# Supplementary Note: Sequence Changes in a Minibinder Directed at CheW

The target was the chemotaxis protein CheW from Pirellulales, an adaptor that links chemoreceptors to the kinase CheA; the sequence used may be one domain of it. The site poses a mixed chemical problem. Strands present a greasy, valine-rich surface, a neighbouring loop adds proline, histidine and tryptophan, and acidic side chains stand at the edge. A binder must bury hydrophobic side chains there without leaving polar groups unsatisfied.

All structures and all gains, losses and ties described here are computed estimates, not measurements, and whether any of these designs binds in reality is unknown.

Target sequence: MSTVTDSVAFVASSEVQLATFYVGEMLLGLEIDKVQEINRCLDVTTVPHAPNWVRGVINLRGDVVTVVDIRTVLGLDRATVTKDSRNLIVNVSGELVGLCVDRIADIITVKYEDVIPPPPNISAMDERFFSGVFTGETDIVAILNLEAALESGK

Starting binder, a 90-residue minibinder: HSNFRFKNLIKYIFLALIFLAEEGGKEEFYEILKEPDYEDFFKNILEIYKENGKKGKYNALLDLVEKVQNNEPVDKIIDALKNVIDELDQ

In the starting model, binder helix 1 set F6 against target W53, V97 and L150, while K7 formed a salt bridge with target E95. Binder helix 3 covered the target's T45–P48 loop with F41 and Y38, and placed I48 near N59, G62 and V64. Each step below altered the parent sequence, meaning the best design so far.

## Step 1: S2->R

The S2->R variant of the binder was predicted to engage the target about as strongly as the parent sequence did, so the parent was kept. S2 lies in the N-terminal loop and had no steady partner. R2 only grazed target G153 and K154, while the backbone of binder K7 gained a hydrogen bond to E95. Arginine probably gained little beside K154, which carries the same charge.

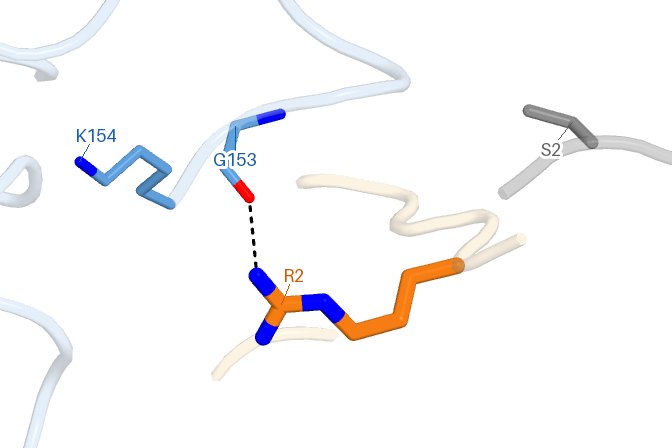
Close-up of S2->R near target G153 and K154, with the old side chain in gray, the new one in orange and the target's residues in blue. Only one of the repeated predictions is pictured each time, with dashes for its possible hydrogen bonds; a bond that most other predictions lack is treated as absent in the text.

## Step 2: L9->Y

L9->Y: probably a worse binder, by prediction, and the parent was kept. L9, on helix 1, had packed against target V54. The tyrosine variant gave no reliable model of the complex, so its contacts cannot be read. A plausible reason is that the larger, more polar side chain suited this hydrophobic spot poorly.

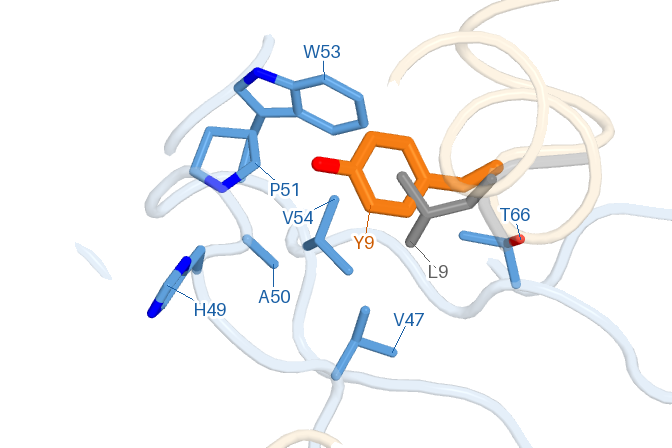
Close-up of L9->Y, with target V47, H49, A50, P51, W53, V54 and T66 drawn.

## Step 3: N8->K

Consider N8->K, which was predicted to worsen binding; it was not carried forward. N8, on helix 1, had made only slight contact with target E95. Lysine might have been expected to attract that acidic residue, but the variant's placement on the target was too uncertain to interpret, and the contacts offer no explanation for the loss.

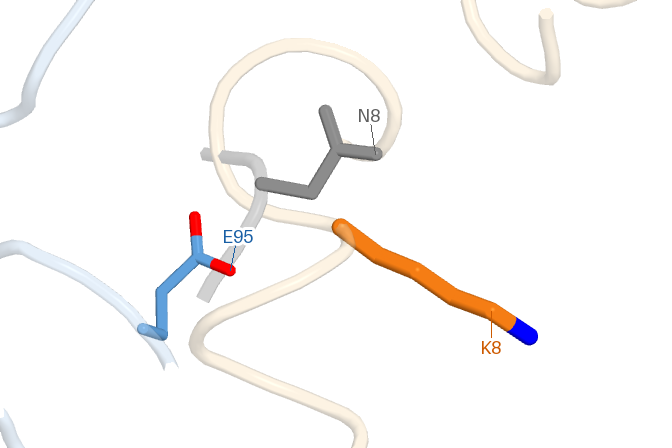
Close-up of N8->K, with target E95 drawn.

## Step 4: Y38->H

Predicted binding by the Y38->H variant trailed that of the parent sequence by a wide margin, and the parent stood. Y38, on helix 3, had lain against target P48 and H49. With histidine, no dependable arrangement emerged. Histidine is aromatic too, but smaller and more polar, and it probably covered the proline less well.

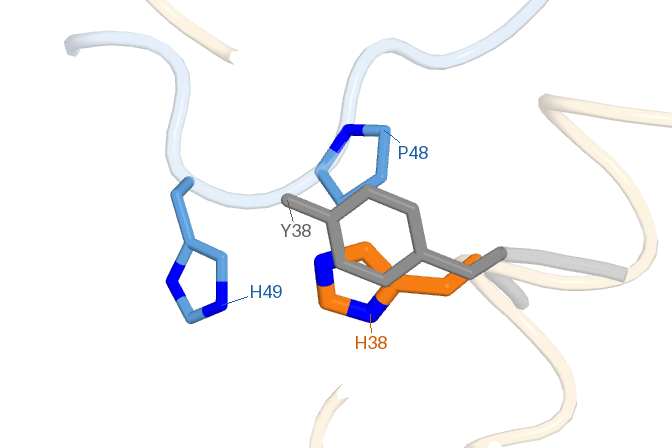
Close-up of Y38->H, with target P48 and H49 drawn.

## Step 5: I10->W

The I10->W variant of the binder was predicted to engage the target about as strongly as the parent sequence did, and the edit was not retained. I10, on helix 1, had made slight contact with target V64. W10 packed against V57 and V64, its backbone hydrogen-bonded to T66, and binder I13 gained contact with H49. These additions brought no predicted net benefit; the cost of fitting so large a side chain may have offset them.

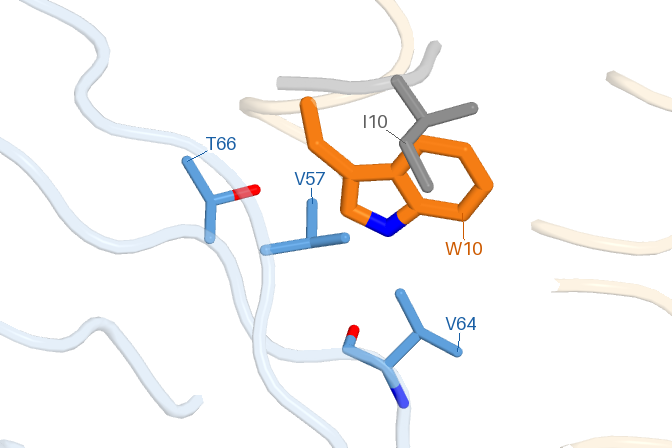
Close-up of I10->W, with target V57, V64 and T66 drawn.

## Step 6: F41->L

F41->L: probably a worse binder, by prediction, so the parent stayed in place. F41, on helix 3, had covered target T45, V47 and P48. The leucine variant yielded no trustworthy pose to compare. Leucine remains hydrophobic but lacks the broad, flat ring, which may have mattered on this loop.

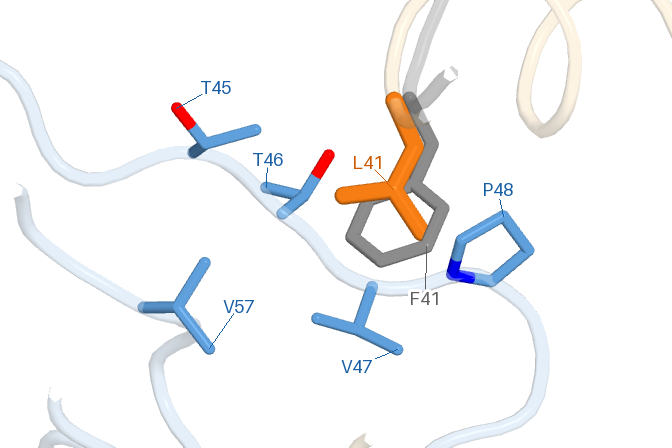
Close-up of F41->L, with target T45, T46, V47, P48 and V57 drawn.

## Step 7: D37->E

Consider D37->E, which was predicted to improve binding by a large margin; it was carried forward into a new parent sequence. At the start of helix 3, D37 had packed on target P48, and E37 reached both T46 and P48.

The whole binder also shifted. N3 moved onto W53, and F4 packed on V97 while its backbone hydrogen-bonded to T66. F6 gave up W53 and L150, and K7 left E95. The local change was small, so the gain may owe more to this rearranged N-terminal segment than to the extra length of glutamate.

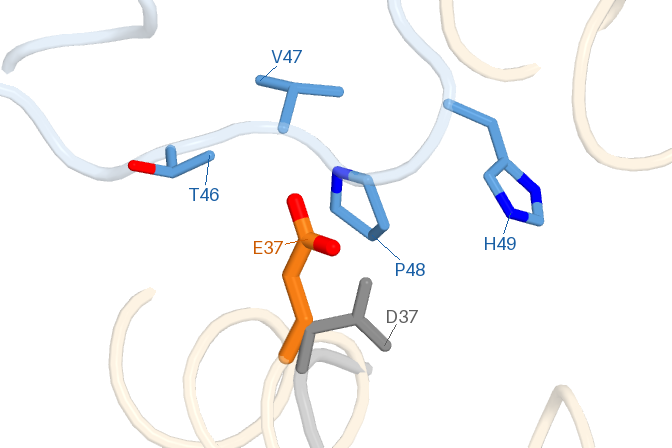
Close-up of D37->E, with target T46, V47, P48 and H49 drawn.

## Step 8: H1->S

Predicted binding by the H1->S variant trailed that of the parent sequence by a wide margin, and the edit was dropped. H1, the first loop residue, had only brushed target E151, and S1 found no steady partner. The binder moved again: N3 left W53 and F4 lost its contacts with T66 and V97, while F6 returned to W53 and L150 and K7 to E95. So slight a contact at position 1 does not itself explain the size of the drop.

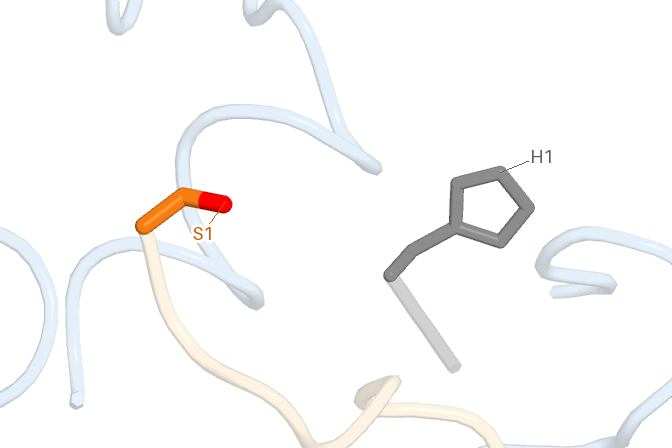
Close-up of H1->S, where no target residue is close enough to be drawn.

## Step 9: I48->R

The I48->R variant of the binder was predicted to engage the target far less strongly than the parent sequence did, and the parent was retained. I48, on helix 3, had packed on target N59 and V64. The arginine variant could not be placed with confidence. A long, charged side chain is probably a poor replacement for isoleucine beside a valine.

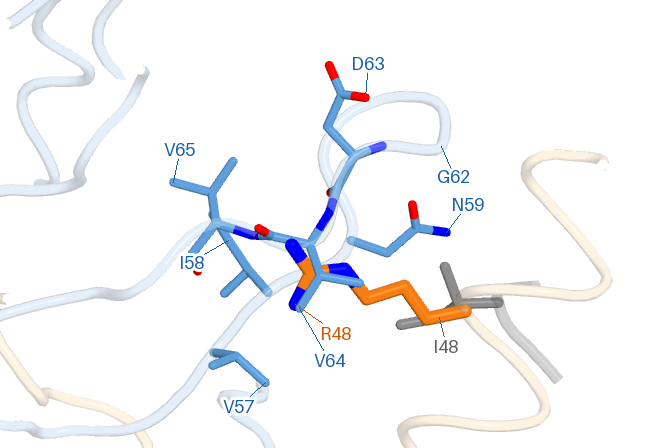
Close-up of I48->R, with target V57, I58, N59, G62, D63, V64 and V65 drawn.

## Step 10: I48->Y

I48->Y: probably a much worse binder, by prediction, and the parent was unchanged. Y48 kept N59 and gained a hydrogen bond to target T45, but lost V64. At the other end of the interface, N3 left W53, F4 lost T66 and V97, and F6 and K7 turned to L150 and E95. Tyrosine, like arginine, is larger and more polar than isoleucine, which may be why neither suited this position.

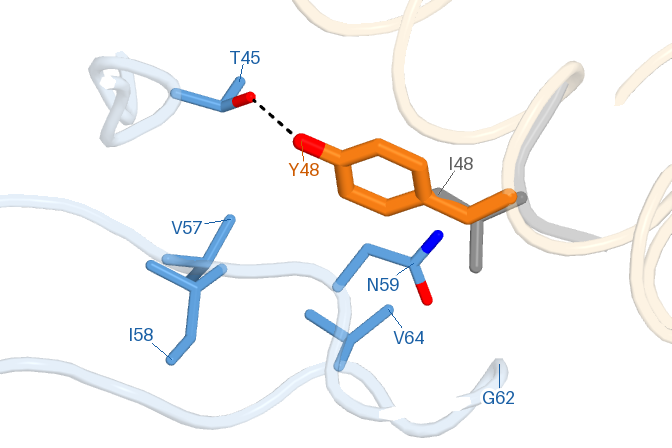
Close-up of I48->Y, with target T45, V57, I58, N59, G62 and V64 drawn.

## Step 11: F6->L

Consider F6->L, which was predicted to worsen binding severely; it was not adopted. In the parent, F6 on helix 1 packed on target V57 and V64. L6 sat against W53 and L150 instead, as the binder shifted. N3 lost W53, and F4 lost V92 and its backbone hydrogen bond to T66, while N52 and K54 gained contact with G62. The smaller leucine probably failed to hold the phenylalanine's place on the valines.

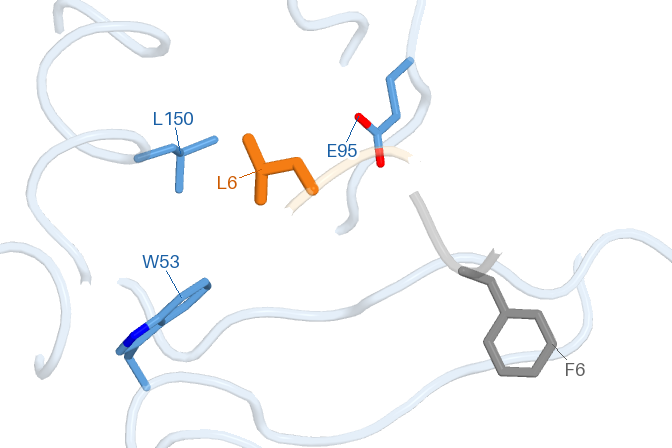
Close-up of F6->L, with target W53, E95 and L150 drawn.

## Step 12: Y38->V

Predicted binding by the Y38->V variant trailed that of the parent sequence by a wide margin, leaving the parent as it was. Y38 had packed on target P48 and H49 and hydrogen-bonded to H49. V38 retained only P48. Binder E35 picked up a hydrogen bond to H49, but the pose shifted and N3 and F4 lost their contacts with W53 and T66. Valine has neither the ring nor the hydroxyl of tyrosine, and this position probably used both.

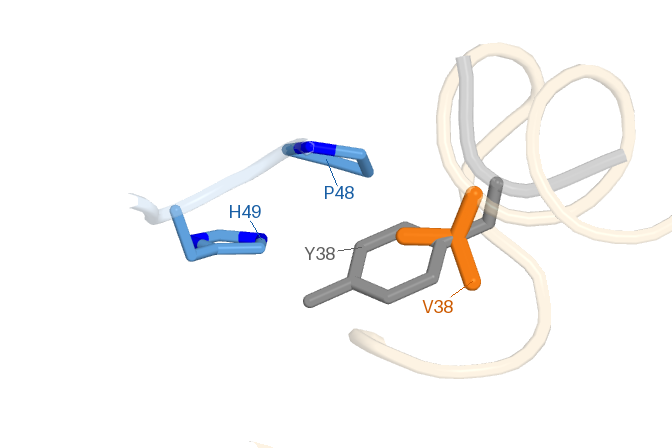
Close-up of Y38->V, with target P48 and H49 drawn.

## Step 13: N3->P

The N3->P variant of the binder was predicted to engage the target far less strongly than the parent sequence did, so it was set aside. N3, in the N-terminal loop, had packed on target W53; P3 had no steady contact. Next to it, F4 lost V92, V97 and its backbone hydrogen bond to T66. Proline restricts the backbone, and may have kept F4 from settling into place.

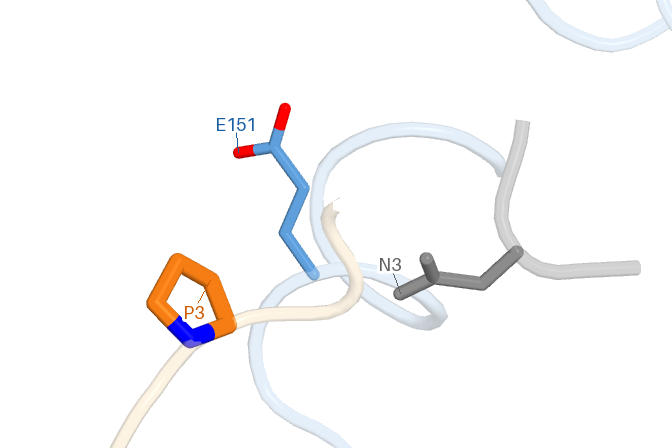
Close-up of N3->P, with target E151 drawn.

## Step 14: F41->L

F41->L, now tried in the parent carrying E37: probably a much worse binder, by prediction, and again not kept. L41 still packed on target V47 and P48, as F41 had, and I48 gained G62. The losses lay elsewhere, with N3 leaving W53 and F4 leaving V97. Leucine's smaller surface may have weakened the packing, though the contacts at position 41 do not show it.

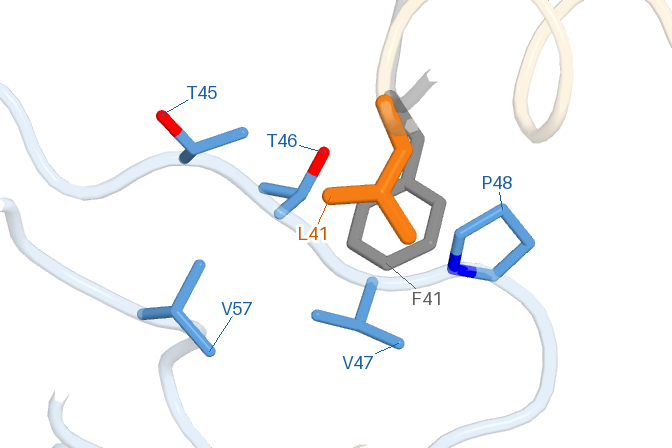
Close-up of F41->L in the later parent, with target T45, T46, V47, P48 and V57 drawn.

## Step 15: F4->H

Consider F4->H, which was predicted to worsen binding severely; the parent was kept. F4, in the N-terminal loop, had packed on target W53, V92, E95, V97 and L150, and its backbone had hydrogen-bonded to T66. H4 merely brushed E151. The pose moved, and R5 lost its salt bridge with E95. Histidine, smaller and more polar, was probably a weak substitute in such a hydrophobic pocket.

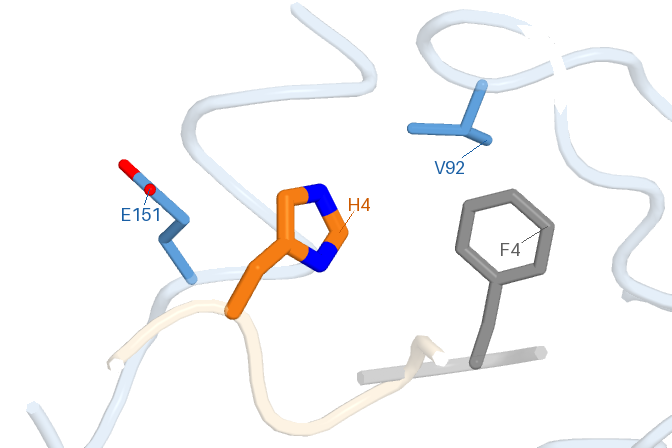
Close-up of F4->H, with target V92 and E151 drawn.

## Step 16: R5->T

Predicted binding by the R5->T variant surpassed that of the parent sequence, and the edit was carried forward alongside E37. R5, at the end of the N-terminal loop, had packed on target E95 and formed a salt bridge with it. T5 kept the packing but not the salt bridge. The backbone of F6 gained a hydrogen bond to T66, Y49 gained V64, and N3 lost W53. The salt bridge was perhaps worth little because pairing the charges also meant stripping them of water.

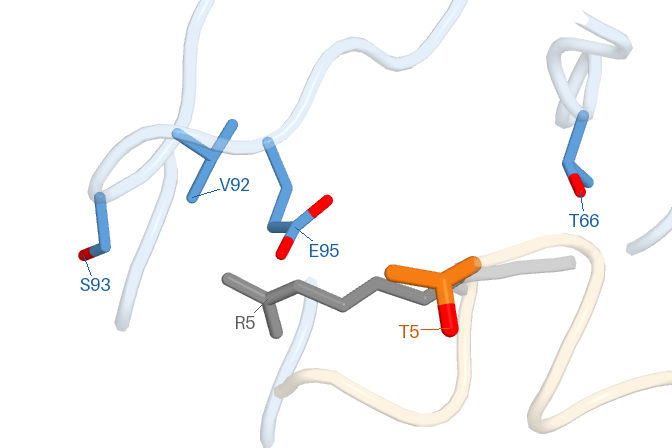
Close-up of R5->T, with target T66, V92, S93 and E95 drawn.

## Step 17: E37->D

The E37->D variant of the binder was predicted to engage the target about as strongly as the parent sequence did, and glutamate was retained. This edit restored the original residue at position 37, now beside T5. E37 had only lightly touched target P48, whereas D37 packed on it. Both side chains are acidic and differ little in length, so either was apparently tolerated here.

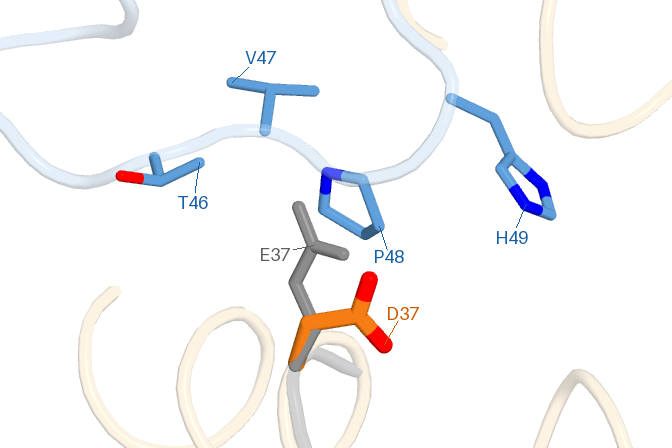
Close-up of E37->D, with target T46, V47, P48 and H49 drawn.

## Resulting design

The best design overall carried two edits, D37->E and R5->T, and was predicted to bind far better than the starting sequence.

Final binder: HSNFTFKNLIKYIFLALIFLAEEGGKEEFYEILKEPEYEDFFKNILEIYKENGKKGKYNALLDLVEKVQNNEPVDKIIDALKNVIDELDQ

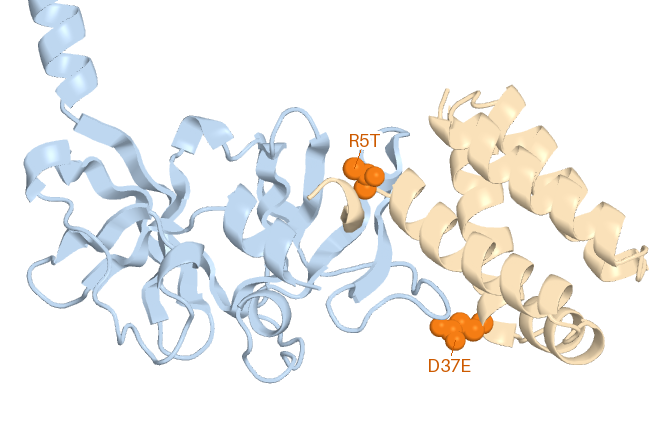
The whole final complex, with the target in pale blue, the binder in pale orange, and the side chains that differ from the start shown as orange spheres.

## What this target wants from a binder

The predictions favor a binder that anchors two hydrophobic regions at once. In the first, F4 fills a pocket lined by target W53, V92, V97 and L150, while F6 covers V57 and V64. Both positions appear to need phenylalanine: histidine at 4 and leucine at 6 were each predicted to cost a great deal. The backbones of both residues also hydrogen-bond to T66, so proline just before them is best avoided.

In the second region, helix 3 lies on the target's loop. Position 38 favors tyrosine, which packs on P48 and H49 and hydrogen-bonds to H49; neither histidine nor valine replaced it. Position 41 favors phenylalanine over leucine, on V47 and P48. Position 48 favors isoleucine against N59 and V64, and both larger, more polar replacements fared badly. On helix 1, leucine at position 9 was preferred to tyrosine.

Charge deserves restraint. Near E95, threonine at position 5 was favored over arginine despite the lost salt bridge, and lysine at position 8 did not help. The value of glutamate at position 37 is less certain: it came with a large predicted gain at first, yet reverting it later made little difference. Extra contact alone is also a poor guide, since tryptophan at position 10 added several without a predicted benefit. Finally, Y12, I13, I32, N44, Y49 and N52 touch the target in the final model but were never varied, so their importance remains open.